# Editing a minibinder against UPF0125 protein USCGTAYLOR_01621

The target is UPF0125 protein USCGTAYLOR_01621 from Gammaproteobacteria.

Target sequence: MEPGGNASVAIRVAYSTREEQVIIELSVPHGTTIQEAIQRSGILNRYPDIDLRRQGVGVFGQARALDYCPRTGDRIEIYRPLVLDPKEARRKRKKSI

Starting binder: SDGSTYQALVLWPDEDGVYTMNVLEFLENGETINYTIKYRIVDGKIEIVEYTAIRKDKNYEILKSKTYDVTKEEDIEFALYLIEAYYAQQ

Every structure and binding outcome here is a prediction, with no laboratory measurement behind it.

## Gln7Asn, Ala8Val and Asn22Lys

In the binder's first strand, Gln7 hydrogen-bonds to the backbone of target Arg54 and Gly56, and Ala8 pairs with target Arg80. Binder Asn22 rests against target Gly61 and Tyr79.

The verdict on predicted binding: worsened. Val8 and Lys22 keep their predecessors' contacts, but Asn7 loses the Arg54 bond, perhaps because it is too short.

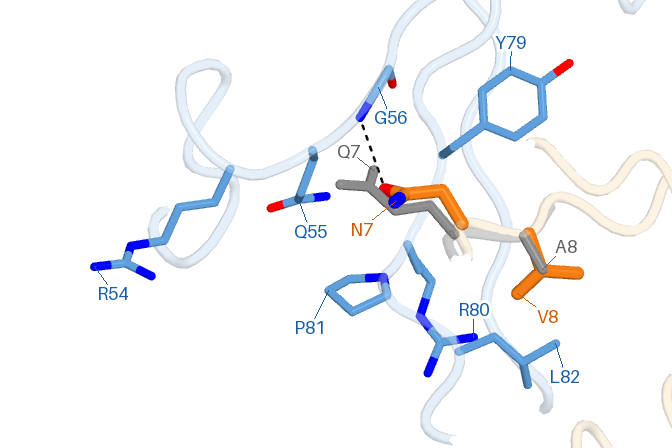
Gln7Asn and Ala8Val near target Arg54, Gly56 and Arg80, with old side chains gray, new ones orange and target residues blue. In every panel, a dashed line is a polar contact in that particular model; the description keeps to bonds found in a majority of the models.

## Arg55Ala and Lys64Leu

Both original side chains lie against the target's last residue, Ile97.

Assessed in the model, this variant performs like the running best, still the starting design. Neither replacement holds a steady contact, suggesting that this grip on the tail matters little.

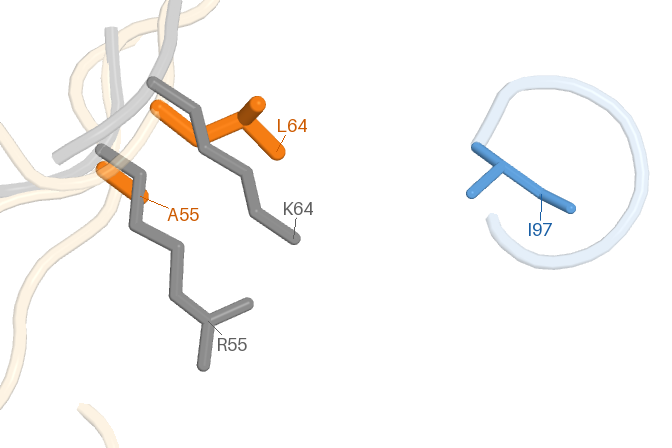
Arg55Ala and Lys64Leu beside target Ile97.

## Asn34Arg, Arg55Lys and Ser65Pro

Binder Asn34 hydrogen-bonds to target Gln62 and the Ala63 backbone. Arg55 leans on target Ile97, which Ser65 only grazes.

Here the call is that predicted binding is down. Arg34 bonds to the target's Phe60 backbone instead, while Lys55 and Pro65 just brush Ile97. Arginine may fit this loop poorly, or proline may disturb the binder's fifth strand.

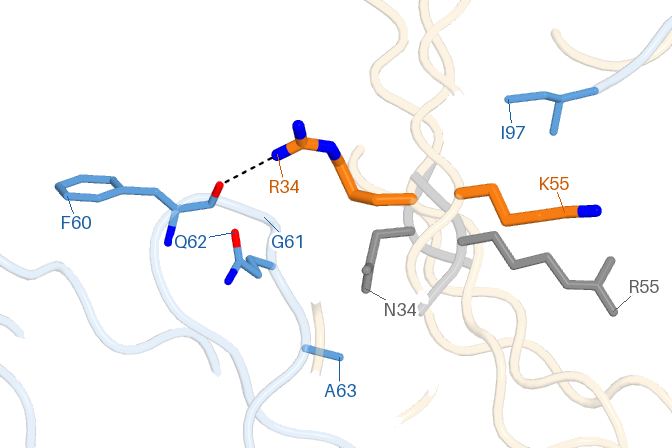
Asn34Arg and Arg55Lys with target Phe60 through Ala63 and Ile97.

## Arg55Ile, Lys56Leu and Tyr81Arg

Binder Arg55 touches target Ile97, and Lys56 bonds to target Gln62 but sits near the like-charged Arg64. On the binder's helix, Tyr81 covers target Leu84, Glu88, Ala89 and Lys92.

Against the running best, the prediction comes out better, and all three edits carry forward. Ile55 keeps the tail contact, Leu56 skims target Gln62 and Ala63, and Arg81 trades broad packing for a salt bridge with Glu88. Removing the repulsion near Arg64 may help, though no edit is tested alone.

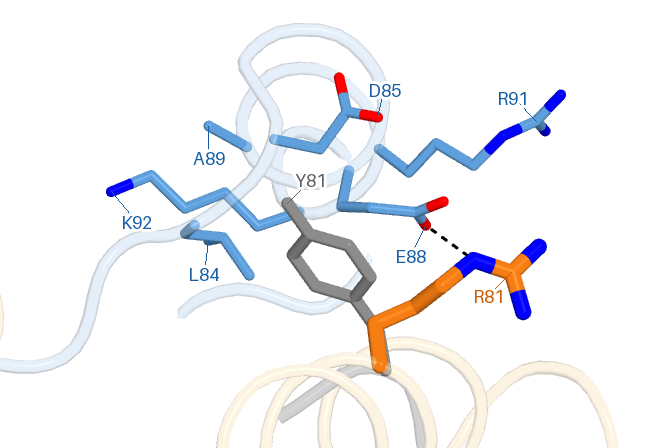
Tyr81Arg near target Leu84, Glu88, Ala89 and Lys92.

## Tyr6Arg, Leu11Asp and Leu24Asp

Binder Tyr6 pairs its backbone with target Leu82 and packs against Leu82 and Leu84. Leu11 lightly touches target Ala14 and Glu77, among others, and Leu24 sits on target Ala63 and Tyr79.

The computed binding verdict: sharply worsened. No reliable bound arrangement emerges, so there are no new contacts to read. Putting charges into three hydrophobic strand positions probably spoils the interface, the fold or both.

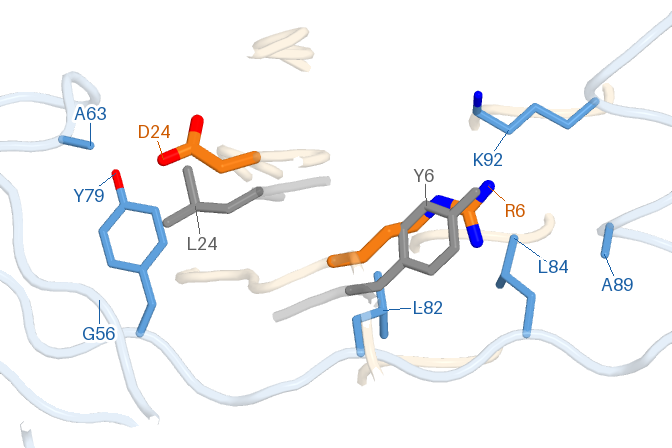
Tyr6Arg and Leu24Asp with target Ala63, Tyr79, Leu82 and Leu84.

## Asn34Glu, Leu56Tyr and Gln89Phe

Binder Asn34 bonds to the backbone of target Gly61 and Ala63, and Gln89 to that of target Pro81 and Val83. Leu56 skims target Gln62 and Ala63.

This variant is predicted to underperform the running best by a wide margin. Glu34, Tyr56 and Phe89 merely rest against target Gly61, Gln62 and Arg18, respectively. The lost hydrogen bonds are a plausible cause, since neither glutamate nor phenylalanine can donate one as an amide side chain does.

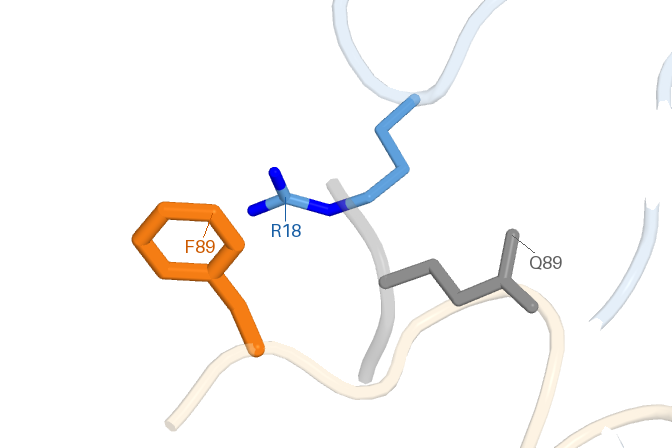
Gln89Phe near target Arg18, with the old binder laid onto the new pose.

## Trp12Thr, Arg81Tyr and Tyr87Leu

In a binder loop, Trp12 spans target Glu19, Glu20 and Gln21. Arg81 forms its salt bridge with target Glu88, and Tyr87 makes a backbone hydrogen bond to target Arg18.

The call for predicted binding is flat. Tyr81 regains its broad packing, but Thr12 reaches only Gln21 and Leu87 has no steady contact. Gains and losses may cancel.

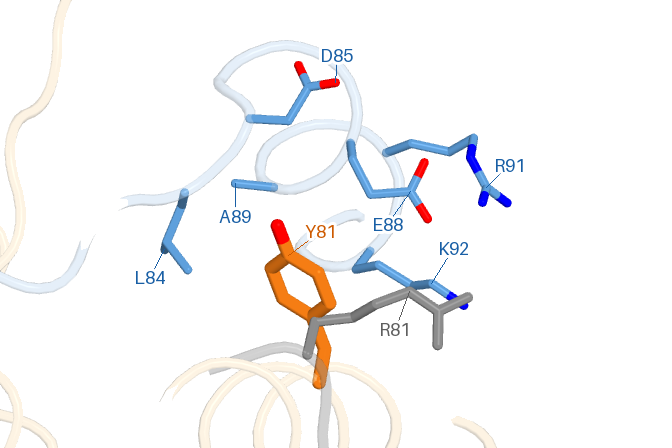
Arg81Tyr near target Leu84, Glu88, Ala89 and Lys92.

## Trp12Phe and Arg81Tyr

The running best still has Trp12 along target Glu19 through Gln21, and Arg81 paired with target Glu88.

The modelled comparison reads better, and both edits are kept. Phe12 preserves tryptophan's contacts, and Tyr81 again covers target Leu84, Glu88, Ala89 and Lys92. The previous variant also had Tyr81, so the difference lies in Phe12, the retained Tyr87 or both. A ring at position 12 may let the binder regain the helix packing without giving up the loop.

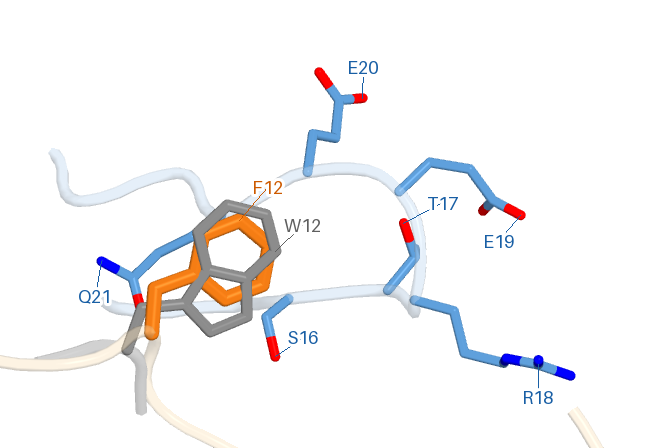
Trp12Phe beside target Glu19, Glu20 and Gln21.

## Gln7Arg, Thr36Val and Tyr87Ile

Binder Gln7 bonds to the backbone of target Arg54 and Gly56, Thr36 grazes target Gly61, and Tyr87 has its backbone bond to target Arg18.

The verdict on expected binding: much worsened. Arg7 loses the Gly56 bond, Val36 still grazes Gly61, and Ile87 lets go of Arg18. Leu87 lost that contact too without an overall penalty, which points suspicion toward Arg7, a positive charge placed between target arginines.

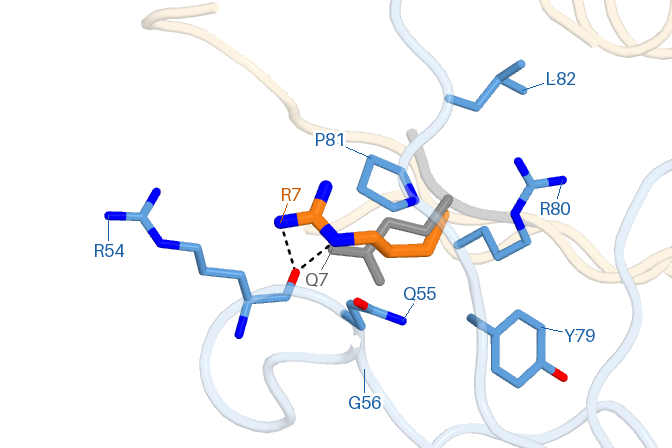
Gln7Arg among target Arg54, Gly56 and Arg80.

## Gln7Arg, Ala8Arg and Phe26Glu

Binder Gln7 bridges target Arg54 and Gly56, Ala8 pairs with target Arg80, and Phe26 sits at the edge of target Gly56.

Assessed computationally, the binder underperforms the running best. Arg7 again misses Gly56, and Glu26 makes no lasting contact. Arg8 keeps the backbone pairing but brings its charge close to Arg80, so repulsion likely contributes.

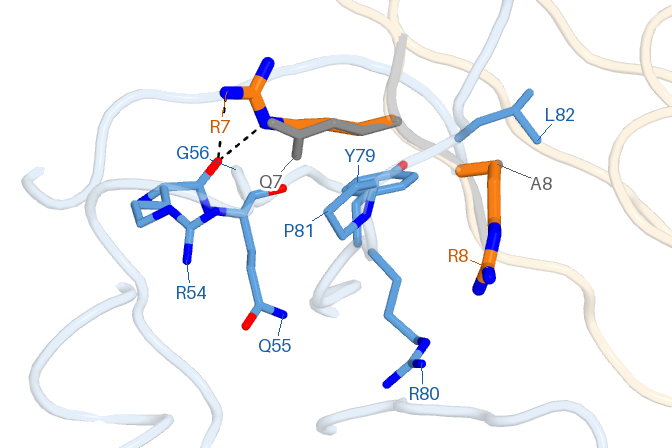
Gln7Arg and Ala8Arg near target Arg54, Gly56 and Arg80.

## Met21Gln and Tyr60Arg

Binder Met21 packs against target Leu82, while Tyr60 lies along target Ala63, Arg64 and Ala65.

This time the call is that predicted binding is flat. Gln21 only brushes Leu82, and Arg60 keeps Ala63 and Arg64 but loses Ala65. Both positions appear to tolerate some loss of packing.

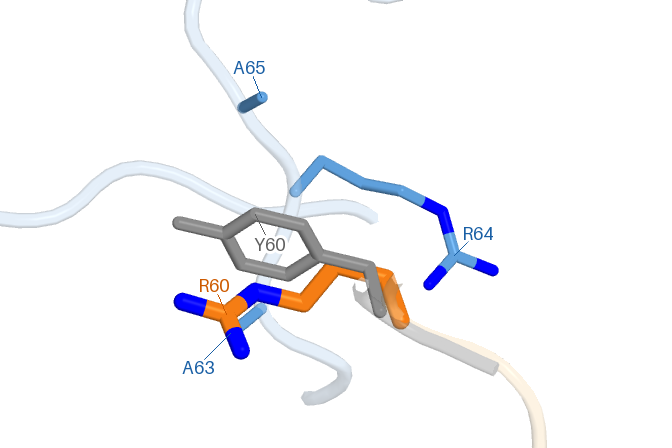
Tyr60Arg beside target Ala63, Arg64 and Ala65.

## Asp2Glu, Tyr60His and Gln90Arg

Binder Asp2 has no regular partner, Tyr60 covers target Ala63 through Ala65, and the terminal Gln90 grazes target Arg18.

Set against the running best, the prediction is equivalent. His60 keeps tyrosine's contacts, and Glu2 just reaches the target's Arg90. The binder's new Arg90 forms a salt bridge with target Glu19, which may be worth little at an exposed chain end.

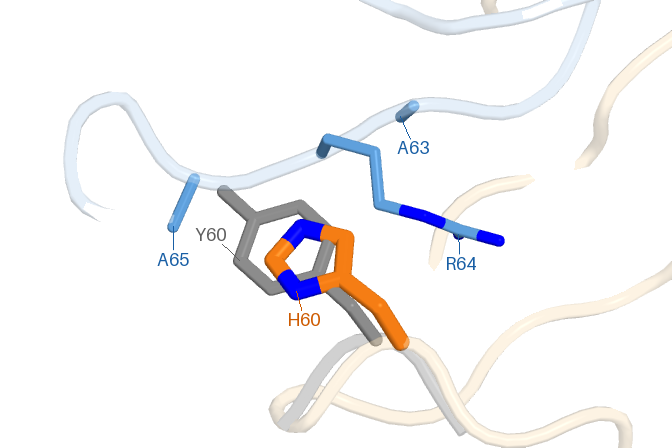
Tyr60His beside target Ala63, Arg64 and Ala65.

## Val23Ile and Tyr60Phe

Binder Val23 makes light contact with target Leu82, and Tyr60 rests on target Ala63 through Ala65.

The modelled binding verdict: worsened. Both replacements touch the same residues as before, so their contacts do not explain the drop. Position 60 may prefer a polar group, which tyrosine, arginine and histidine all supply, or Ile23 may crowd the binder's core.

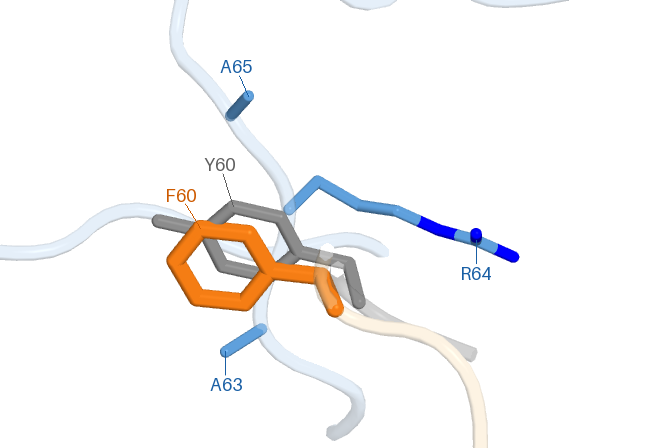
Tyr60Phe beside target Ala63, Arg64 and Ala65.

## Tyr35Trp, Phe78Leu and Leu82Gln

On the binder's helix, Phe78 packs against target Ala89, Lys92 and Arg93, and binder Leu82 lightly meets target Leu82 and Leu84. Binder Tyr35 brushes target Arg93.

This variant is expected to fall far below the running best. The binder shifts on the target: Leu78 and Gln82 end up by target Pro86, Trp35 loses touch, and binder Tyr6 leaves target Leu84 and Ala89. The edits probably dismantle a hydrophobic seat for the target's helix.

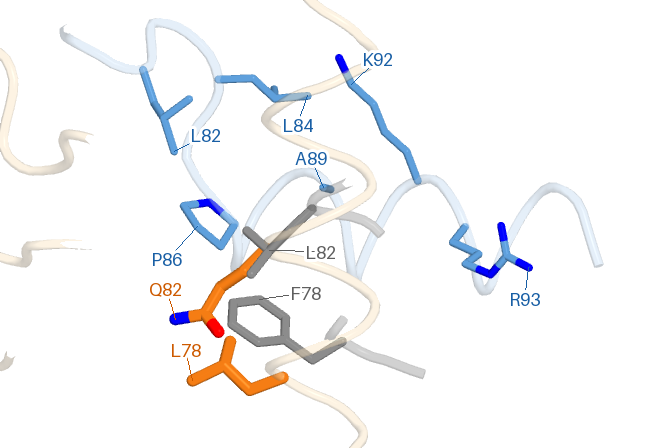
Phe78Leu and Leu82Gln with target Leu84, Pro86, Ala89, Lys92 and Arg93.

## Tyr87Glu and Gln89Leu

Near the binder's end, Tyr87 makes its backbone bond to target Arg18, and Gln89 touches target Val83.

The call for computed binding is down. Both contacts survive, although neighboring binder Tyr86 stops packing against Arg18. The contacts offer no clear reason for the decline.

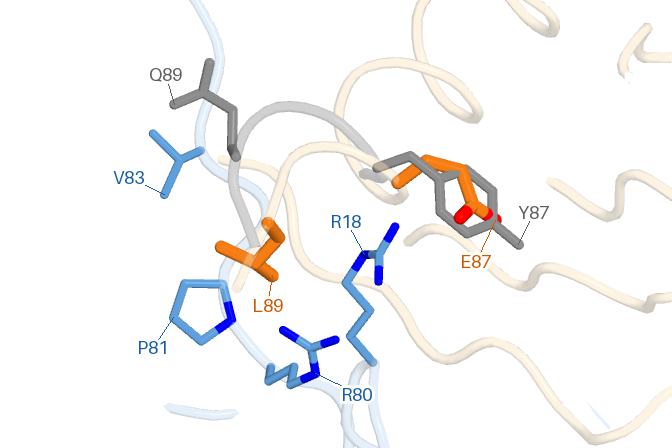
Tyr87Glu and Gln89Leu near target Arg18 and Val83.

## Leu11Gln and Leu27Asp

Binder Leu11 skims target Ala14, Gln21, Arg75 and Glu77, and Leu27 just reaches target Arg93.

Compared with the running best, the prediction is far worse. Gln11 gains a hydrogen bond to Arg75, but Asp27 has no stable contact and binder Leu9 slips off target Tyr15. These leucines may support the binder's sheet more than their light target contacts suggest.

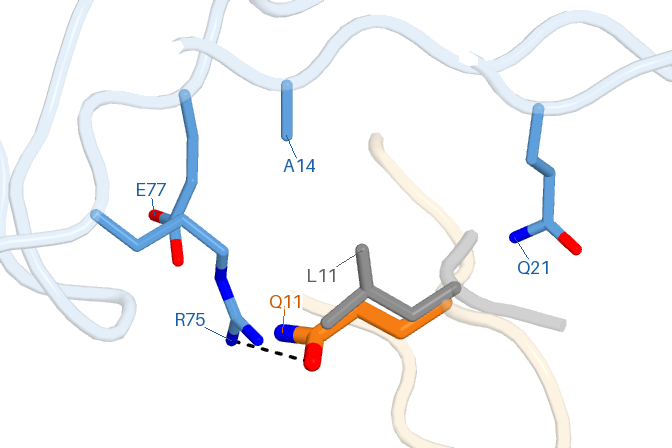
Leu11Gln near target Ala14, Gln21, Arg75 and Glu77.

## What this target wants from a binder

The best design is the one from the Trp12Phe and Arg81Tyr variant. It differs from the start by Trp12Phe, Arg55Ile and Lys56Leu, and is predicted to bind far better, with a confidently modelled interface.

Final binder: SDGSTYQALVLFPDEDGVYTMNVLEFLENGETINYTIKYRIVDGKIEIVEYTAIILDKNYEILKSKTYDVTKEEDIEFALYLIEAYYAQQ

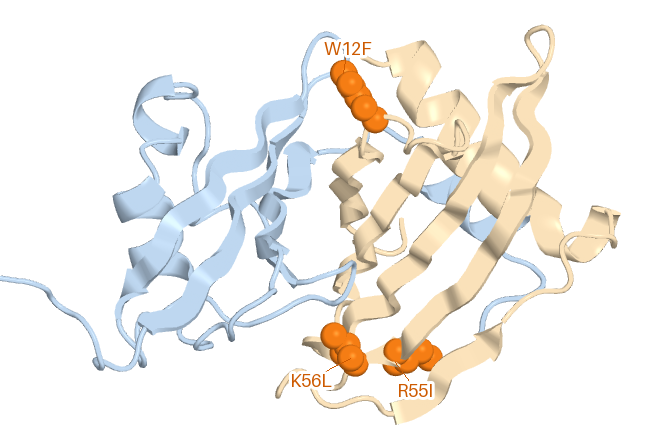
The final complex, target pale blue and binder pale orange, with side chains that differ from the start as orange spheres.

The predictions favor a first strand that pairs with the target's backbone, through binder Tyr6 at target Leu82 and Ala8 at target Arg80. Between them, glutamine at position 7 reaches both Arg54 and Gly56. Hydrophobic Leu9 and Leu24 cover target Tyr79, and phenylalanine at 12 lines target Glu19 through Gln21.

They also favor aromatic rings at binder positions 78 and 81 against the target's helix. Along the target's Gly61 to Ala65 loop, the preferred set is a hydrogen-bond donor like asparagine at 34, uncharged leucine at 56 and a polar-tipped side chain at 60. Contacts with target Ile97 seem less important.

Most edits come in groups, so individual blame is uncertain. Still, the predictions argue against arginine at binder positions 7 and 8, and against polar or charged replacements for Tyr6 and the leucines at 11, 24, 27 and 82, even where those leucines hardly touch the target.